Fitting a minibinder to a charged helical face of ribonuclease P protein component 4

How does a small protein settle on a surface where greasy and charged side chains lie side by side? That was the problem posed by ribonuclease P protein component 4 from Methanosarcinales, whose helices presented isoleucines, leucines and tyrosines among arginines, lysines and acids. Covering hydrocarbon is generally favorable, but burying a charge without a partner is costly.

The target sequence: MYMSRMKKKQKNIIKDVASERIERLFKLAAEEYSSNPGRSDRYVHLARRIGMKYRIRFPSPLKRKMCRGCSSYLVPGSSSRVRLHGRYMTITCLKCGREMRIPYHLKE

The starting 74-residue minibinder: DELRRFLRELIAQEAELVRRNGSEVRIPAEEFREVIREIGDPEIERLYERALAIARTDPAEAERILEEIMRRLQ

In silico complex, binder last:
Amino acid sequence: MYMSRMKKKQKNIIKDVASERIERLFKLAAEEYSSNPGRSDRYVHLARRIGMKYRIRFPSPLKRKMCRGCSSYLVPGSSSRVRLHGRYMTITCLKCGREMRIPYHLKE
Amino acid sequence: DELRRFLRELIAQEAELVRRNGSEVRIPAEEFREVIREIGDPEIERLYERALAIARTDPAEAERILEEIMRRLQ
């Protein structure tokens, strides 16, 4: 019982810290993209690795900034192309060609 | 045990960034401190704070400190 409670506490700490680090890595990627796009891609790559290992579900805004194929940092008009189709949008990674379709509701 | 393994992975990522890119160590202090405090090793905490303090001016030494932390976490 006591040991089970401590393991649950440790898992909660790990998930909280991992989630916060993912958010910060995407913030760093945004801040550095104009001067160092390669470093931005590396930040997103690291964020994806943390999320996969500790099974962190990415918030939708962050999923839209990450190529599911090559983990590049996606910036519309630069590293990605965004097209609107009424009920969904497509985001195309310009580095690897991967296309992501994201449904949206008008009240989003 | 699980926290020590987790901290090792976070630090390995930061050491790789310093080594490969020559970049600043940009460790968000509050995130890593929470894990370090739960581990409860004051020497690891001291080393971490020193790495943060010198990350911009001496990234090679910051990398060496992060590697030392990783050795102590084994």

All structures and binding effects described here were computed, with nothing measured. Substitutions were always in the binder, and each variant was compared with its parent, the best design up to that point.

On a first pass, L10M with E34R was predicted to help binding greatly. In the binder's second helix, Glu34 had sat near the like charge of target Glu20, whereas Arg34 formed a salt bridge with target Asp16. In the first helix, Met10 settled against target Ile50, which leucine had only grazed. Either change could have contributed, and both were carried forward.

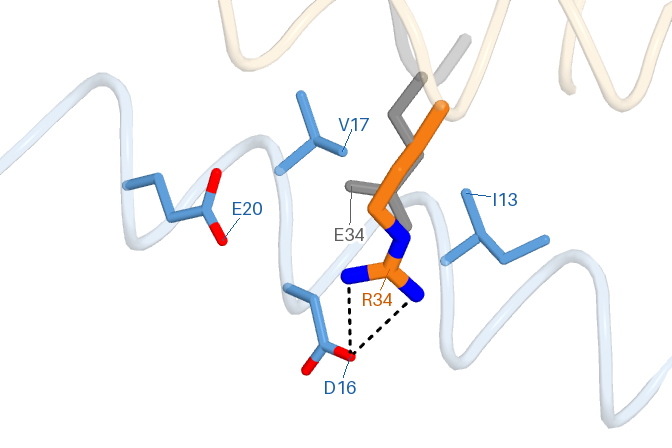
E34R is shown with the old side chain gray, the new one orange, and target Ile13, Asp16, Val17 and Glu20 blue. Only one of the repeated predictions is pictured each time, with dashes for its possible hydrogen bonds; only those that persist from model to model count as bonds in the text.

Where F6M and L17E were made, predicted affinity fell sharply, and no reliable binding arrangement emerged. Binder Phe6 had rested among target Ile14, Val17, Ala18 and Tyr54, and binder Leu17 against target Tyr43 and Leu46. A carboxylate plausibly suited that second, oily patch poorly.

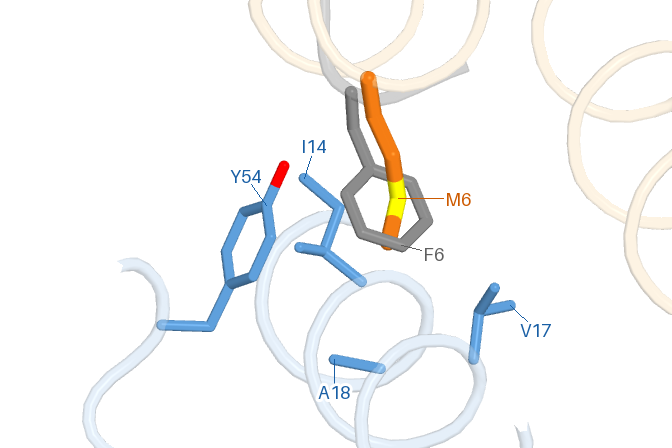
F6M is shown among target Ile14, Val17, Ala18 and Tyr54.

The computed outcome of F6R with R34F was a greatly destabilized complex, with no dependable placement of the binder. The pair put a charge at a position facing hydrocarbon and removed the partner of target Asp16, and either might have been responsible.

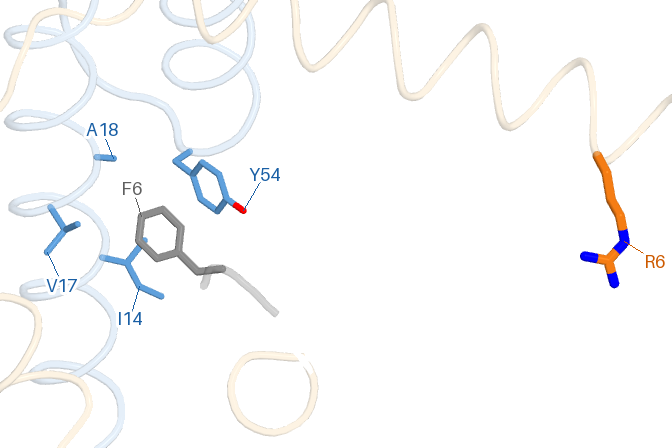
F6R, laid onto the parent's pose, appears beside target Ile14, Val17, Ala18 and Tyr54.

E9D with N21F made the binder bind better in the model. Asp9 kept the salt bridge to target Lys53 and the hydrogen bond to target Tyr54, perhaps with less flexibility to lose. Phe21 lay against target Arg39 as asparagine had, possibly offering it a broader surface. This variant became the parent.

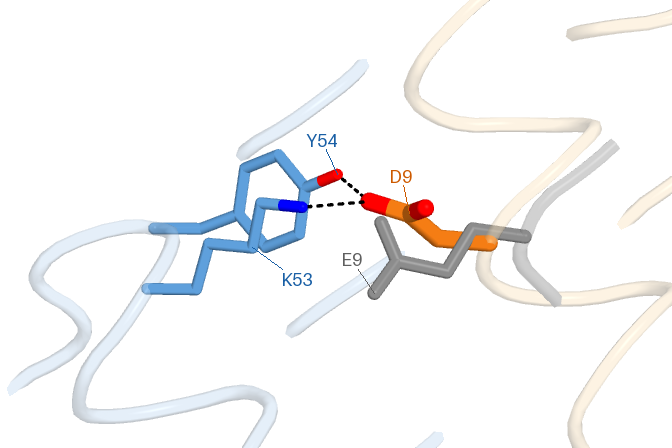
E9D is shown with target Lys53 and Tyr54.

Introduced together, F21Y and E38I left predicted affinity about the same. Tyr21 still leaned on target Arg39, while Ile38 kept contact with target Ile13 but gave up the salt bridge to target Lys9. That bridge appeared dispensable, and the parent stayed.

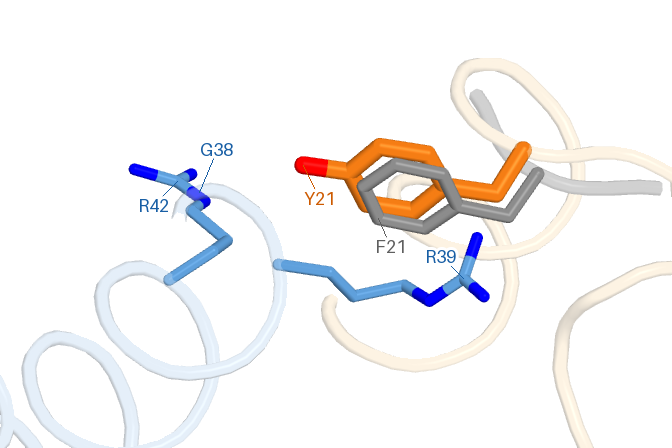
F21Y is shown near target Gly38, Arg39 and Arg42.

Per the model, E2Y with M10R probably impaired recognition severely, leaving no trustworthy pose. Binder Glu2 had hardly reached the target, but Met10 had contacted target Ile50. An arginine there might have been repelled by nearby target Arg21 and Lys53.

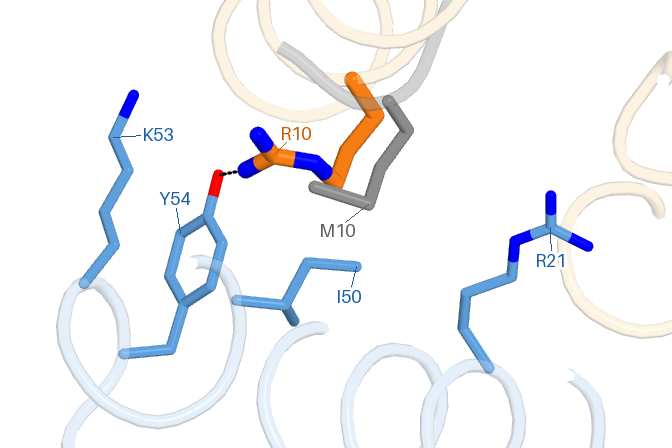
M10R is shown among target Arg21, Ile50, Lys53 and Tyr54.

L3V with V25A seemed, by computation, to hurt binding. The shorter Val3 retained target Gln10 and Ile14 but lost Ile13, and Ala25 in the binder's loop lost a faint touch on target Arg39 and Tyr43. Thinner packing was a plausible cause.

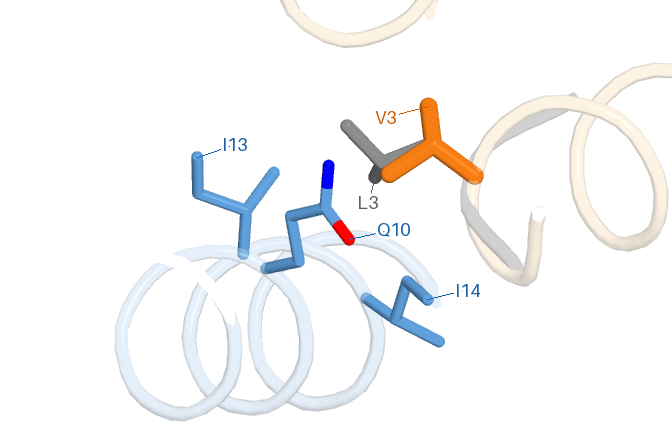
L3V is shown against target Gln10, Ile13 and Ile14.

Where E31Q and F32S were made, predicted affinity climbed. Binder Gln31 lay against target Val17, Glu20 and Arg21, where glutamate had reached only Val17; a neutral amide presumably approached the target's acid more easily. Ser32 largely withdrew from target Arg21, which gained packing and a backbone hydrogen bond with binder Met10. Both substitutions passed into the parent.

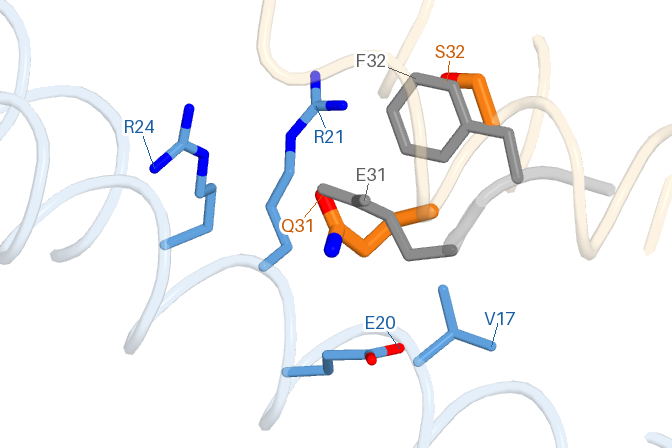
E31Q and F32S are shown with target Val17, Glu20, Arg21 and Arg24.

The modelled outcome of L17H with Q31H was a less stable complex. His17 left target Leu46 for Arg39 and Arg42 while keeping Tyr43. His31 added contact with target Arg24, but binder Met10 lost its hydrogen bond. The new contacts apparently failed to repay those losses.

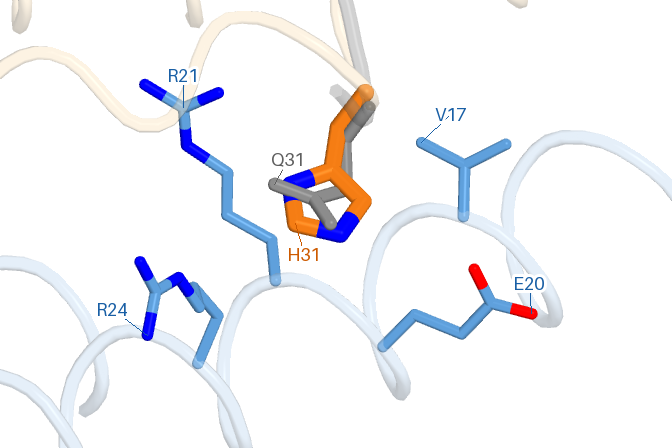
Q31H is shown beside target Val17, Glu20, Arg21 and Arg24.

With F6G and E16D, the binder was predicted to bind about as well as before. Gly6 surrendered nearly all of the ring's packing, and Asp16 lost the salt bridges to target Arg42 and Arg49. Binder Glu2 and Leu3 gained contacts nearby, but these did not readily explain such tolerance. The parent was retained.

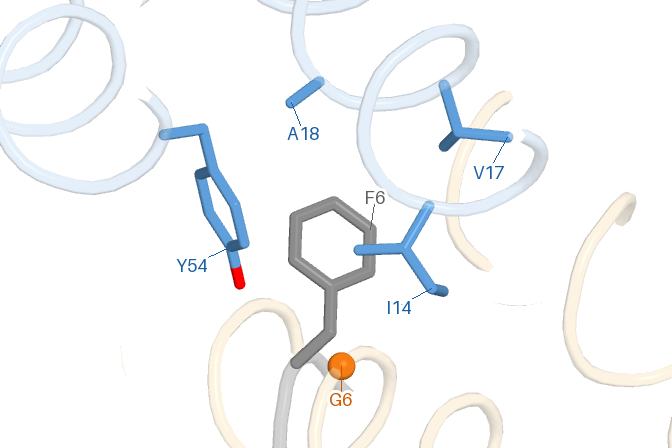
F6G is shown facing target Ile14, Val17, Ala18 and Tyr54.

Introduced into the binder, E2L and R26A roughly conserved predicted affinity. Leu2 added packing along target Lys7, Gln10 and Lys11. Ala26 lost salt bridges to target Glu31 and Glu32, but escaped the like charge of target Arg24 and kept the backbone hydrogen bond with target Tyr43. Gains and losses may have cancelled, and neither substitution was kept.

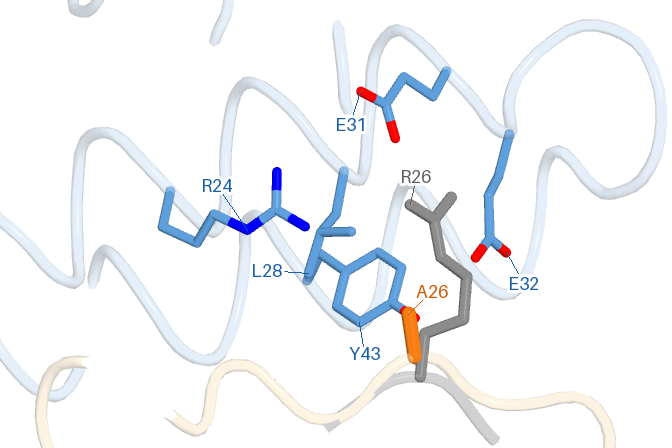
R26A is shown with target Arg24, Leu28, Glu31, Glu32 and Tyr43.

According to the model, F6M with R34M probably impaired recognition greatly. The binder adopted a different pose, with Met6 on target Arg21, Arg24 and Leu25, and Met34 on target Leu46 and Arg49. Losing the salt bridges from binder Arg34 to target Asp16 and Glu20 may have helped unseat it.

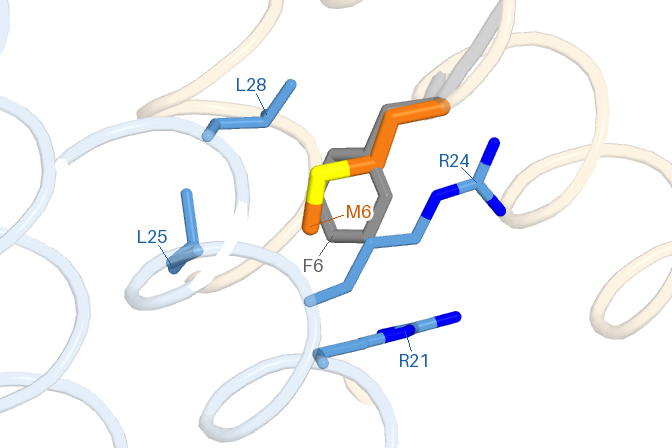
F6M, with the parent laid onto the new pose, appears near target Arg21, Arg24, Leu25 and Leu28.

M10Y with E16G seemed to hurt predicted binding badly. Tyr10 contacted target Val17, Arg21 and Ile50 but lacked the backbone hydrogen bond with Arg21, and Gly16 made no lasting contact. Since the salt bridges of binder Glu16 had been lost before without net cost, suspicion fell on the bulky ring, or on glycine loosening the helix.

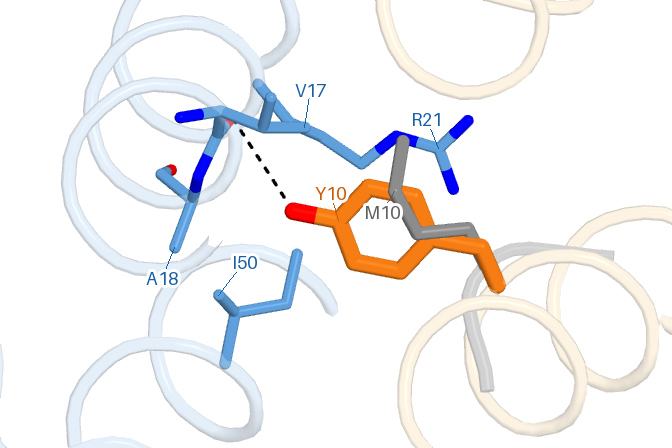
M10Y is shown among target Val17, Ala18, Arg21 and Ile50.

Where Q13Y and Q31H were made, computed affinity dropped. Tyr13 still covered target Leu46 and Ile50 but lost glutamine's hydrogen bond to the Leu46 backbone. His31 reached target Arg24 and bonded to the backbone of target Glu20, yet binder Met10 again lost its hydrogen bond. The original polar contacts may have fitted better.

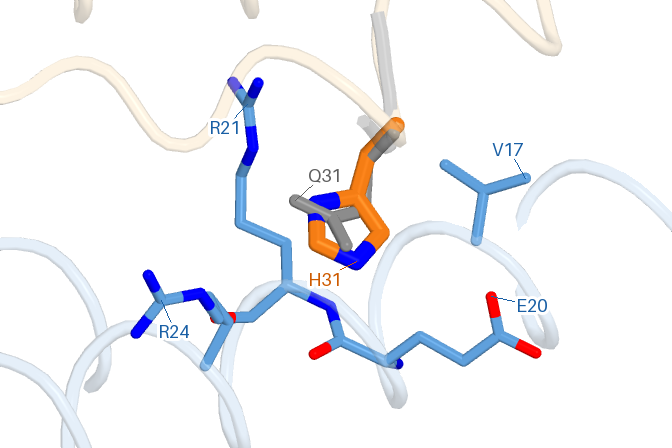
Q31H is shown against target Val17, Glu20, Arg21 and Arg24.

The predicted outcome of F6W with P28A was a destabilized complex. The larger Trp6 lost target Ala18, while Ala28 in the loop traded packing on target Arg21, Leu25 and Leu28 for Arg24. A poorer ring fit or a looser loop could have accounted for it.

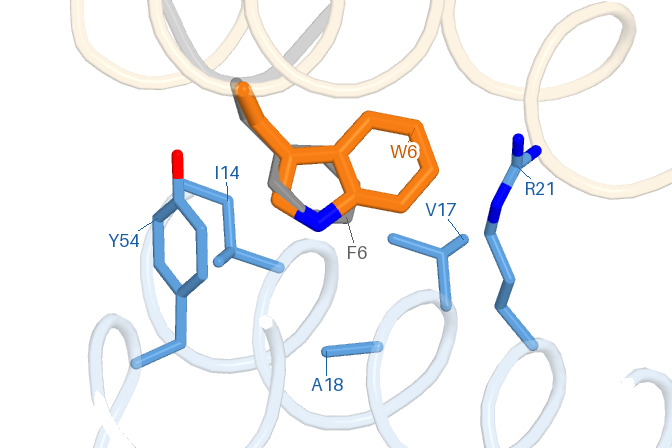
F6W is shown with target Ile14, Val17, Ala18, Arg21 and Tyr54.

F6R with Q31N made the binder bind far worse in the model, with no credible pose. Arginine again brought charge to a nonpolar patch, and the shorter Asn31 may have fallen short of target Val17, Glu20 and Arg21.

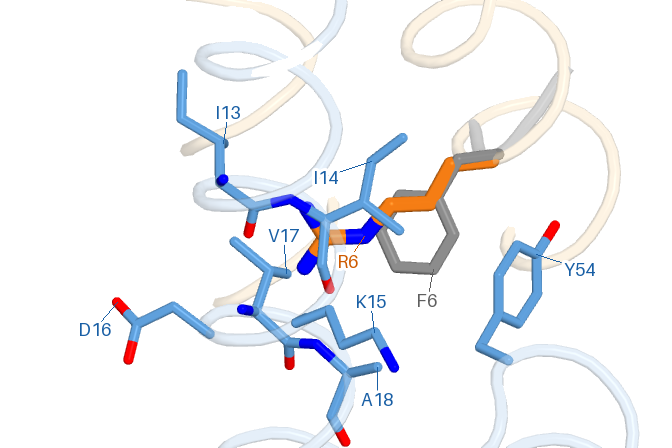
F6R, laid onto the parent's pose, appears beside target Ile13 through Ala18 and Tyr54.

Introduced together, E24Y and P28Y compromised predicted affinity. Tyr24 lost the salt bridge to target Arg39 and found no stable replacement. Tyr28 kept proline's packing partners but lost the backbone hydrogen bond with target Arg21, suggesting that aromatic bulk could not replace the loop's polar contacts.

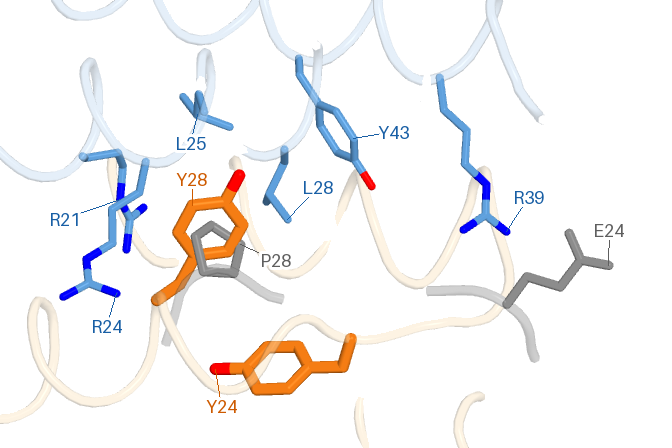
P28Y and E24Y are shown with target Arg21, Arg24, Leu25, Leu28, Arg39 and Tyr43.

The best design overall carried E9D, L10M, N21F, E31Q, F32S and E34R. It was predicted to bind far better than the start, with a confidently modelled interface.

Its sequence: DELRRFLRDMIAQEAELVRRFGSEVRIPAEQSRRVIREIGDPEIERLYERALAIARTDPAEAERILEEIMRRLQ

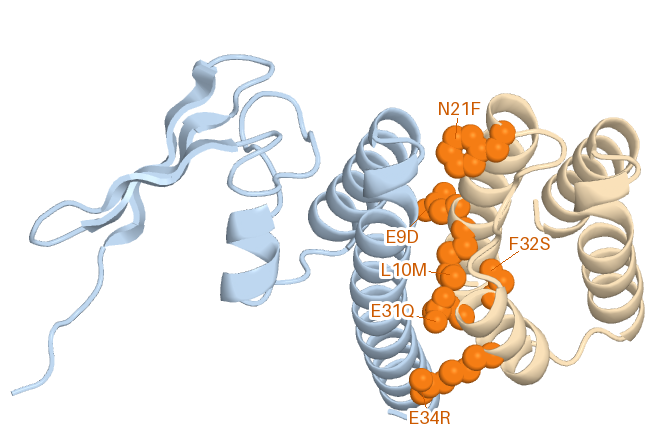
The final complex is shown with the target pale blue, the binder pale orange, and side chains differing from the start as orange spheres.

So what did this target want? Substitutions came in pairs, so individual preferences remained inferences. Along the binder's first helix, the predictions favored nonpolar side chains: Leu3 on target Ile14, a flexible Met10 on target Val17 and Arg21, Leu17 on target Tyr43 and Leu46, and an aromatic ring at position 21 against target Arg39. Binder Phe6 was more ambiguous, since variants with methionine, arginine or tryptophan there fared worse, yet one with glycine held level.

Around that packing, the predictions favored matched polar groups: binder Asp9 by target Lys53 and Tyr54, binder Gln13 at the backbone of target Leu46, and a neutral Gln31 and positive Arg34 on the binder facing the target's Asp16 and Glu20 patch. In the loop they favored keeping Glu24 and Pro28, while the salt bridges from binder positions 16, 26 and 38 looked negotiable. They argued against charge at binder positions 6, 10 and 17, tyrosine at 10 or 13, histidine at 31, and changes that broke the backbone hydrogen bonds with target Arg21.